# Reading a minibinder interface on a Wzt C-terminal domain

The starting design was a helical minibinder of 65 residues, directed against a bacterial Wzt C-terminal domain-containing protein.

Target: MASSVSKETKQSKDLKLELLYTLFCDDVRLEVGNKLSLMGVFQNIMVQQLPVSLIKFAVVNHWQGEGEYLSEVRILTPDRKLPVVVSQPTRFEIASRGFADNISFFVNVTFPSAGEYWVQTLINSNLFDEQPLTITDGRESPPMGSSDVVH

Starting binder: SLEEAIIAFEEQLQELAAEGKDEELLEGAKAVLRFLYKELGPEKGQEIFSQIVSSVLEILRERRQ

In silico complex, binder last:
């Protein structure tokens, strides 16, 4: 059974996929031994003016499970009506009881307003997880808490 | 031309927003972004898409009370 594990195995009705964490960061580097360095981890972005554009950042999903999946990450406006960005779809496979990392890089993303944007992770076109990414006006924000990015 | 297609896509998304067709708007916007990435690459495509998003958000704000 190669990367296209038989449909019977995957159709046992036991979707064996768990999202262990999702992190936002400025960059990701693959180290020796297939380890990742996550550089500039943040949860909120503090800006001096809006609209603001981020030249580059990453969304990292860390999975445990088994099977073959199609992943997509998108960031929606606070009202959830428009995407600010959508990743290219990524196929990944996890060997039994294994782990996988998906890294979605985004460039030139503009956030038109302050608010809670929604970082959604889809698996096989279905919403699997959703986390907030908060953009705050830096003139009103206190000093950094959990890795705020000042623009 | 590509420029004409981009203008047409933006107008289509604006119309969907004005009509309150939220699900069609979201799917349409995703399709437009994919098209822009294919034609222009991720940097330029994203830049153009962000301009479209800003214009469509203005329409949505006009509808909100």
């Amino acid at each position: 059974m190669a990367s296209s594990v038989s449909k019977e195995t995957k159709q046992s009705k036991d979707l064996k996929l768990e999202l262990l964490y999702t992190l936002f960061c400025d960059d990701v580097r693959l180290e020796v031994g297939n380890k990742l360095s996550l550089m500039g981890v943040f949860q909120n972005i503090m800006v001096q003016q809006l609209p603001v554009s981020l030249i580059k950042f990453a969304v990292v999903n860390h999975w445990q499970g088994e099977g073959e999946y199609l992943s997509e990450v998108r960031i929606l406006t606070p009202d959830r009506k428009l995407p600010v960005v959508v990743s290219q779809p990524t196929r990944f496979e996890i060997a039994s009881r294994g782990f996988a990392d998906n890294i979605s890089f985004f460039v030139n993303v503009t956030f038109p307003s302050a608010g809670e944007y929604w970082v959604q992770t889809l698996i096989n076109s279905n919403l699997f997880d959703e986390q907030p990414l908060t953009i705050t006006d830096g003139r009103e924000s206190p000093p950094m808490g959990s890795s705020d990015v000042v623009h | 031309s590509l420029e004409e297609a981009i203008i047409a896509f933006e107008e289509q998304l604006q119309e969907l927003a004005a009509e309150g067709k939220d699900e069609e708007l979201l799917e349409g916007a995703k399709a437009v972004l994919r098209f822009l990435y294919k034609e222009l690459g991720p940097e330029k495509g994203q830049e153009i898409f962000s301009q479209i998003v800003s214009s469509v958000l203005e329409i949505l704000r006009e509808r909100r009370q």

Every structure and binding effect described here was computed, not measured. Residues named below with numbers of 72 or higher belong to the target, and the rest to the binder.

The binder laid helices 2 and 3 against the target's K81–P83 loop and neighbouring strands. From helix 2, L25, L26, A29 and L33 covered the hydrophobic stretch from L82 to V86, while D22 paired with target K81, and K30 and R34 with target E72. Helix 3 ran from E43 and Q46, near target N108, past F49 to V56, L57 and L60 around target L82. Each variant was built on the incumbent, the best design up to that point.

## 1. Q46R

Q46, on helix 3, hydrogen-bonded to the target's V84 backbone and lay against V85, N108 and V109. Grafting Q46R onto the incumbent greatly loosened its predicted grip.

The arginine bonded to the V107 backbone instead, and the binder's E43 and R34 lost their hydrogen bonds to N108 and S87. The longer, charged side chain probably overshot a site that suited a compact amide.

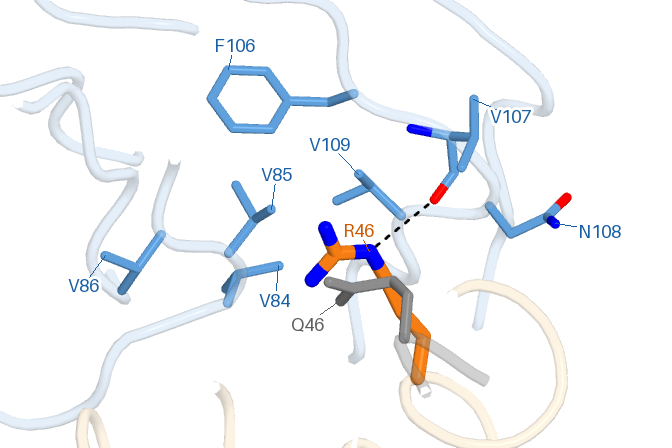
Q46R near target V84, V85 and F106–V109, with the old side chain gray, the new one orange and the target blue. Throughout, dashed lines are the polar contacts of just the one model drawn; the discussion ignores those that don't recur across predictions.

## 2. S50N

S50, a turn further along helix 3, only grazed target N108 and T110. Basically, S50N pushed predicted binding upward.

The asparagine hydrogen-bonded to the backbone of both residues and to the T110 side chain. Its amide, both donor and acceptor, apparently reached polar groups that serine was too short to use. This variant became the incumbent.

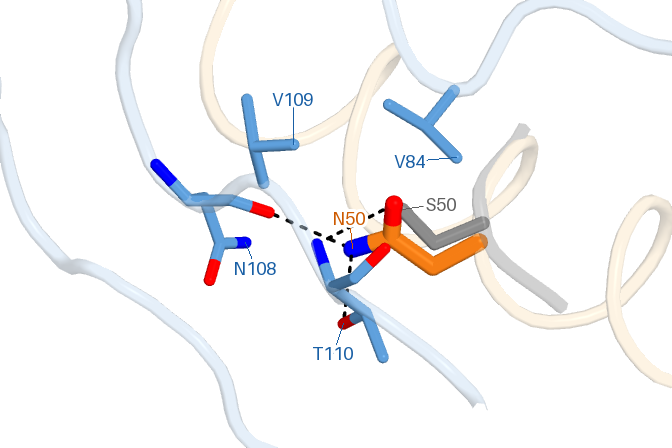
S50N beside target V84, N108, V109 and T110.

## 3. A29L and R34E

On helix 2, A29 sat against target P83, while R34 paired with E72, bonded to the S87 backbone and touched P89. With A29L and R34E in place, the binder was predicted to fall far short of the incumbent.

No reliable bound arrangement emerged. Leucine may have crowded P83, and glutamate may have repelled E72, but the variant could not separate these effects.

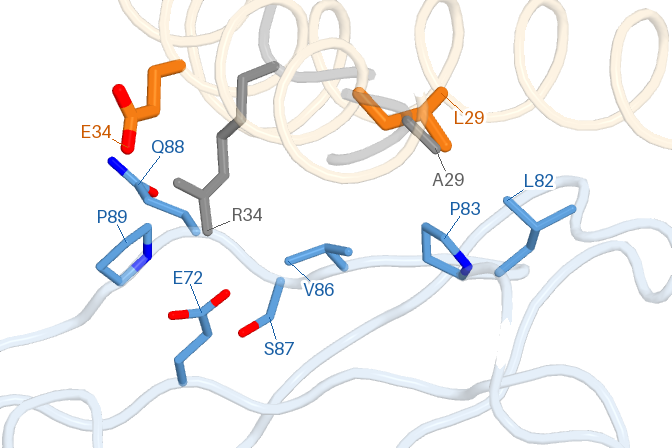
A29L and R34E with target E72, L82, P83 and V86–P89.

## 4. L25F and E43A

L25 on helix 2 rested on target L82, and E43 on helix 3 bonded to N108 through its own backbone. Adding L25F and E43A sharply weakened the predicted grip.

Again, the binder could not be placed with confidence. Alanine can still make a backbone bond, so I would suspect the bulky ring at 25, though neither mutation was tested alone.

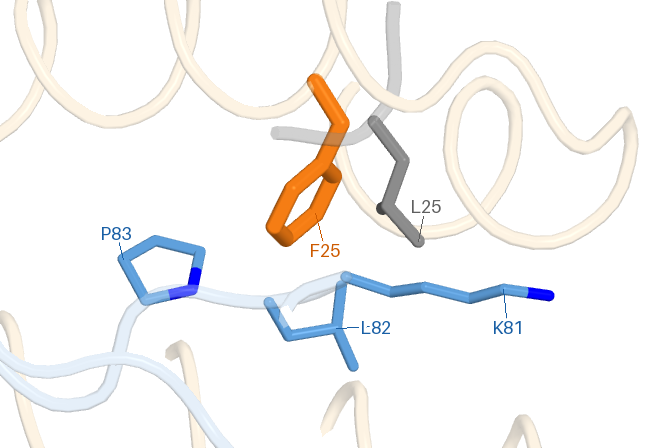
L25F beside target K81, L82 and P83.

## 5. L57M

L57 on helix 3 touched target T77, L82 and P112. L57M moved predicted binding essentially nowhere.

Methionine kept only the P112 contact, suggesting that the position needed no exact fit. The incumbent stayed.

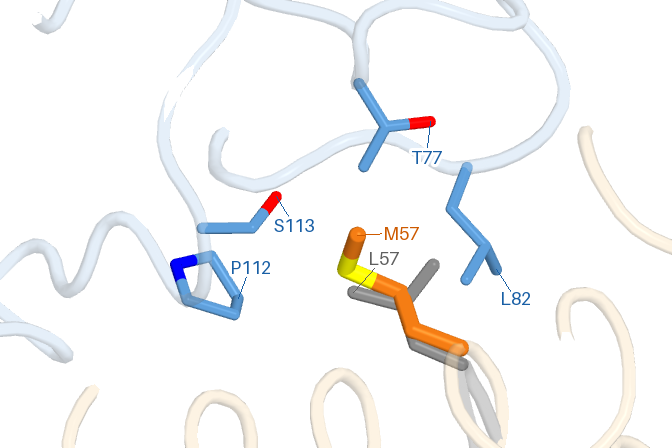
L57M among target T77, L82, P112 and S113.

## 6. A29M

A29 presented just a methyl group to target P83. With A29M in place, the binder badly underperformed the incumbent in the prediction.

Methionine still touched P83, but the binder shifted and L57 lost target T77. Together with the variant containing A29L, this suggested that helix 2 passed too close to the proline to accommodate a large side chain.

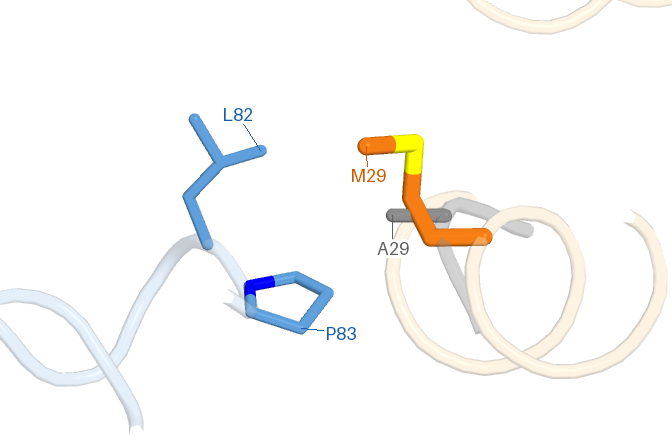
A29M against target L82 and P83.

## 7. R64E

R64, at the end of helix 3, had no persistent target contact. Grafting R64E onto the incumbent left its predicted grip about the same.

The glutamate formed a salt bridge with target K81. Such an exposed pair probably gained little over interacting with water, and it was not kept.

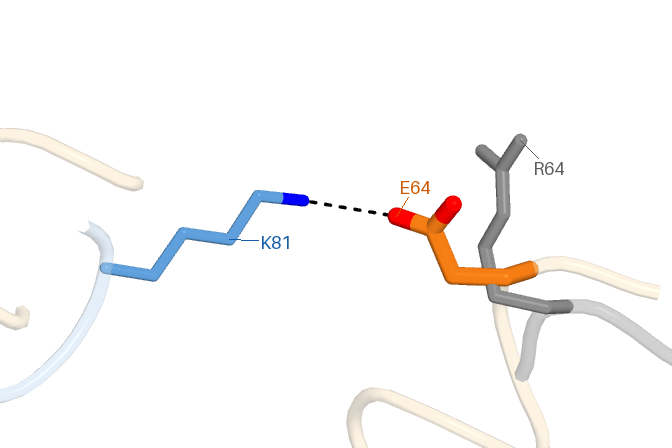
R64E near target K81.

## 8. E47V and F49W

On helix 3, E47 brushed target N108 and F49 lay over P83 and V84. Together, E47V and F49W made little difference to predicted binding.

Valine contacted N108, and tryptophan bonded to the P83 backbone but lost V84. On helix 2, R34 and Y37 gained V86, while K30 lost it and L26 lost P83. The gains and losses may simply have cancelled.

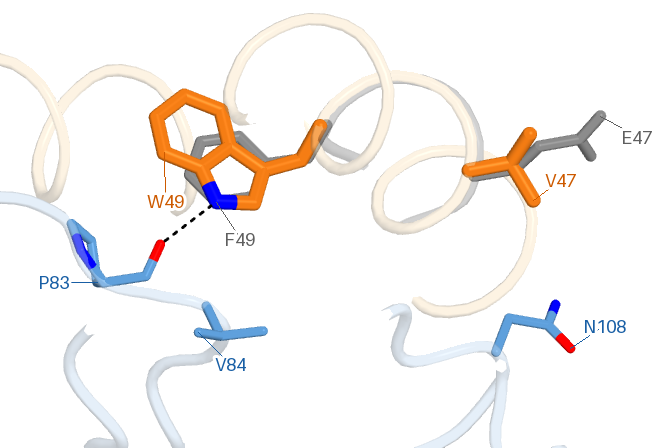
E47V and F49W with target P83, V84 and N108.

## 9. P42E

P42, at the start of helix 3, scarcely reached target V107. With P42E in place, the binder roughly matched the incumbent's predicted binding.

Glutamate lay against V107, but a charged side chain presumably had little to offer a valine at the rim.

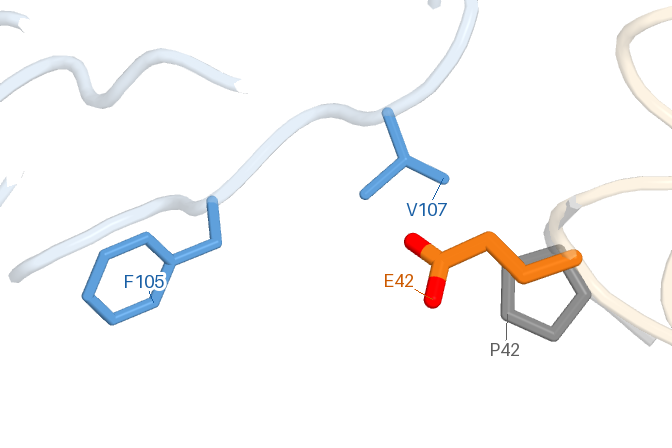
P42E near target F105 and V107.

## 10. F49Y

The ring of F49 covered target P83 and V84. Introducing F49Y left the modelled grip essentially unchanged.

Tyrosine kept both contacts and added a hydrogen bond to the P83 backbone. As with tryptophan, the bond brought no evident benefit, perhaps because it only repaid the cost of displacing water.

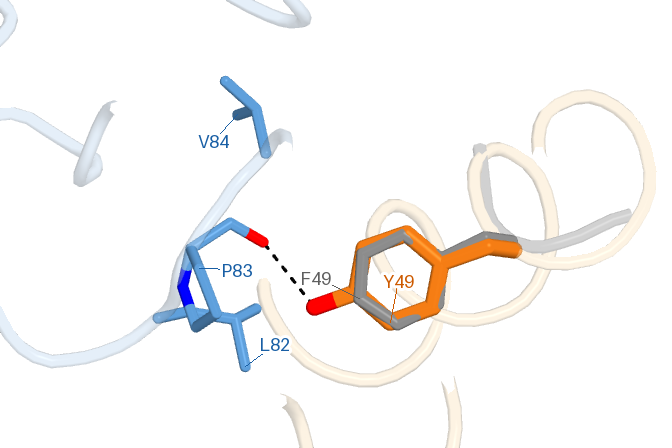
F49Y over target L82, P83 and V84.

## 11. R34F and L60Y

R34 engaged target E72, S87 and P89, while L60 on helix 3 leaned on K81. Basically, R34F and L60Y left predicted binding where it was.

Phenylalanine spread along V86–P89, tyrosine stayed on K81, and the binder's K30 and R63 no longer sat close to the like charges of R74 and K81. These changes may have offset the lost salt bridge, which was evidently dispensable in this combination.

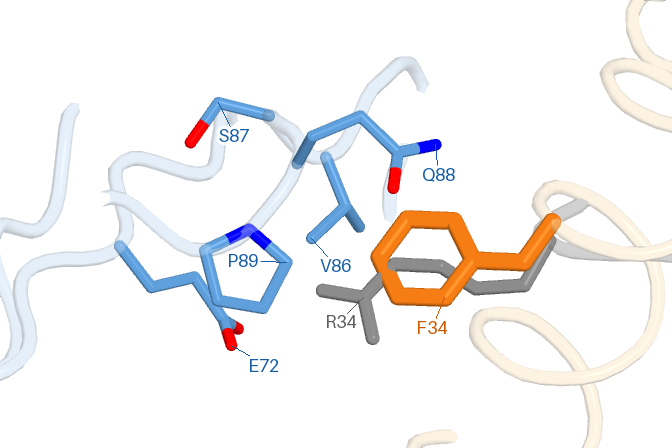
R34F with target E72 and V86–P89.

## 12. E47L

E47 made only glancing contact with target N108. Carrying E47L, the binder was predicted to perform much like the incumbent.

Leucine settled against N108, and L60 picked up L82. As with valine, a hydrophobic side chain probably found little to bury against this polar neighbour.

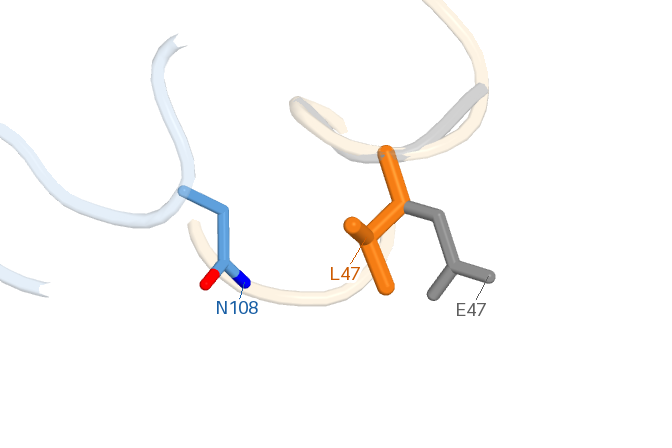
E47L beside target N108.

## 13. K30V and L57F

K30 paired with target E72 and touched V86, but also lay near the positive R74. L57 contacted T77, L82 and P112. Grafting on K30V and L57F did not appreciably alter the predicted grip.

Valine met P83 and V86, while phenylalanine moved toward P112 and S113. L26 traded P83 for L76 and K81, and E43 lost its bond to N108. Any benefit from removing the repulsion may have been spent on lost contacts, and neither mutation was kept.

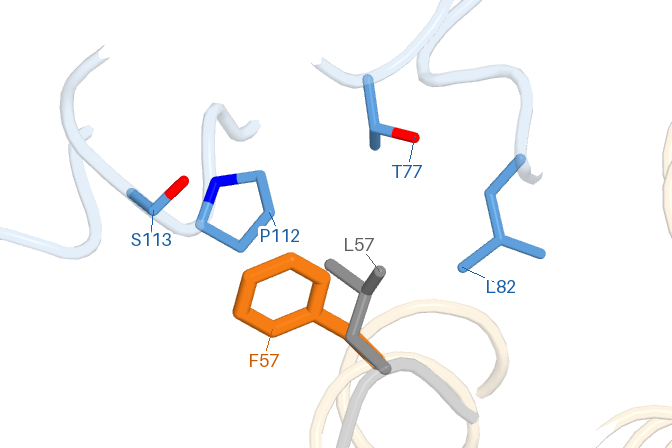
L57F among target T77, L82, P112 and S113.

## 14. K30I and L33H

K30 sat between the opposite charges of target E72 and R74, and L33, a turn along helix 2, covered V85 and V86. Together, K30I and L33H raised predicted binding.

Isoleucine fitted against R74, P83 and V86, giving up both the salt bridge and the repulsion. Histidine kept the valine contacts and added a hydrogen bond to the V86 backbone. L26 again moved from P83 to L76 and K81, and R34 let go of S87 and P89. Better hydrophobic packing, the new bond or both could explain the gain. The pair was carried forward in the new incumbent.

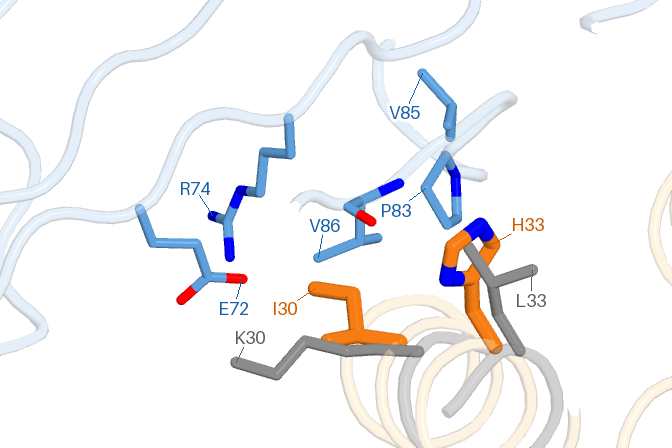
K30I and L33H with target E72, R74, P83, V85 and V86.

## 15. Y37Q

Y37 on helix 2 skimmed target V85, Q88 and V107. With Y37Q in place, the binder was predicted to stay level with the incumbent.

Glutamine made no lasting contact, and R64 came near the like charge of K81. The ring had apparently contributed little.

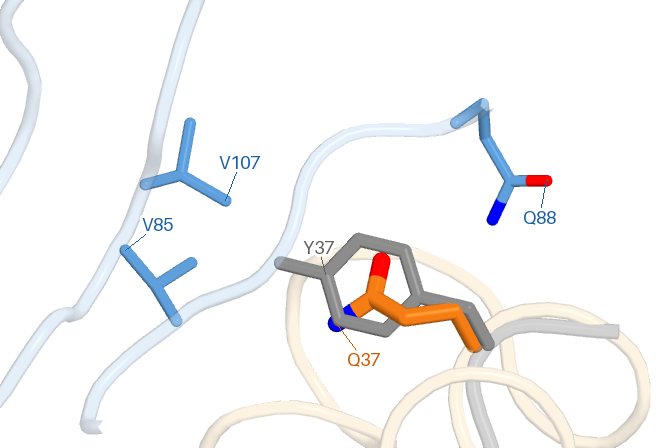
Y37Q near target V85, Q88 and V107.

## 16. R34K

In this incumbent, R34 retained only its salt bridge to target E72. Swapping in R34K left the expected grip much as before.

Lysine preserved the bridge, so either positive side chain seemed adequate.

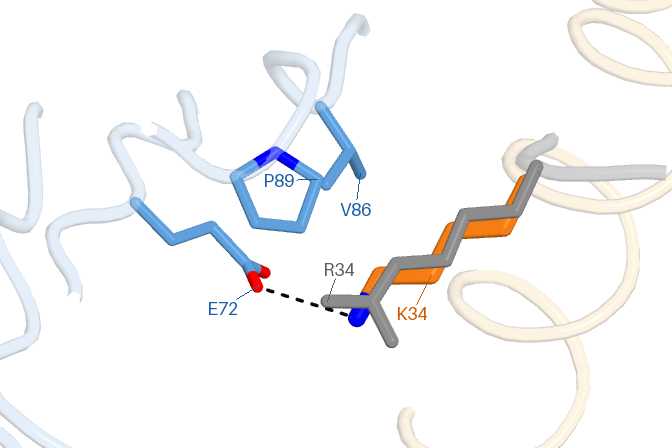
R34K with target E72, V86 and P89.

## 17. F49W and L57M

F49 still covered target P83 and V84, and L57 touched L82 and P112. Combining F49W and L57M pushed predicted binding neither up nor down.

Tryptophan again exchanged V84 for a bond to the P83 backbone, methionine kept only P112, and I30 lost P83. Both positions appeared tolerant on this background too.

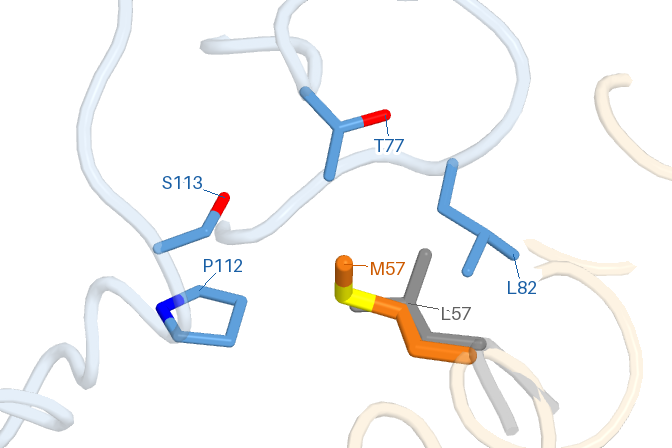
L57M with target T77, L82, P112 and S113.

## 18. V53L

V53, midway along helix 3, lay just at the edge of contact with target L82, P83 and P112. With V53L in place, the binder came out about even with the incumbent in the prediction.

Leucine reached L82 and V84, but N50 lost its bond to the T110 backbone. The extra packing may have been paid for with that bond.

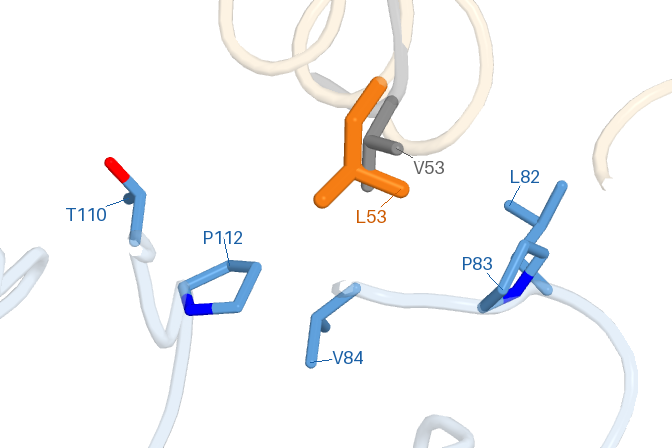
V53L among target L82, P83, V84, T110 and P112.

## The final design and what the target wants

The best design was variant 14, carrying K30I, L33H and S50N. It had a confidently modelled interface and was predicted to bind far better than the start.

Final binder: SLEEAIIAFEEQLQELAAEGKDEELLEGAIAVHRFLYKELGPEKGQEIFNQIVSSVLEILRERRQ

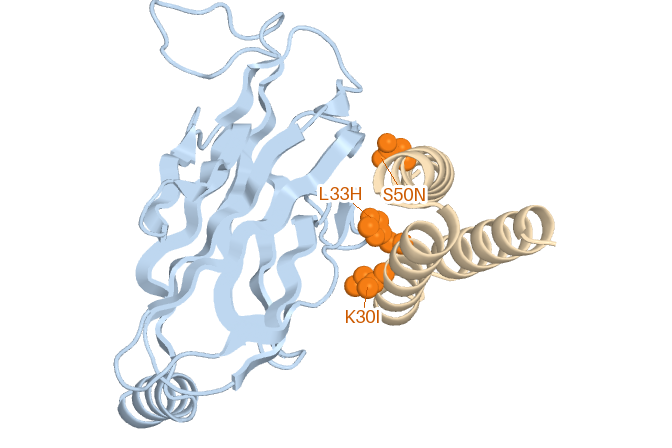
The final complex, with the target pale blue, the binder pale orange and the side chains that differ from the start as orange spheres.

The predictions favored a hydrophobic face over the target's L82–V86, combined with neutral polar side chains that reached its backbone. On helix 3, that meant amides: Q46 for V84, and N50 for N108 and T110. On helix 2, it meant a small A29 against P83, with the I30 and H33 pair supplying packing and a bond to V86. Binder L25, L26, V56 and L57 enclosed L82, and D22 paired with K81. Position 49 accepted each aromatic tried, and 57 accepted several large hydrophobic residues.

The predictions argued against arginine at 46 and bulk at 29. Phenylalanine at 25, alanine at 43 and glutamate at 34 remained suspect, having appeared only in poorly performing pairs. New contacts at the rim, from positions 42, 47 and 64, brought no predicted gain.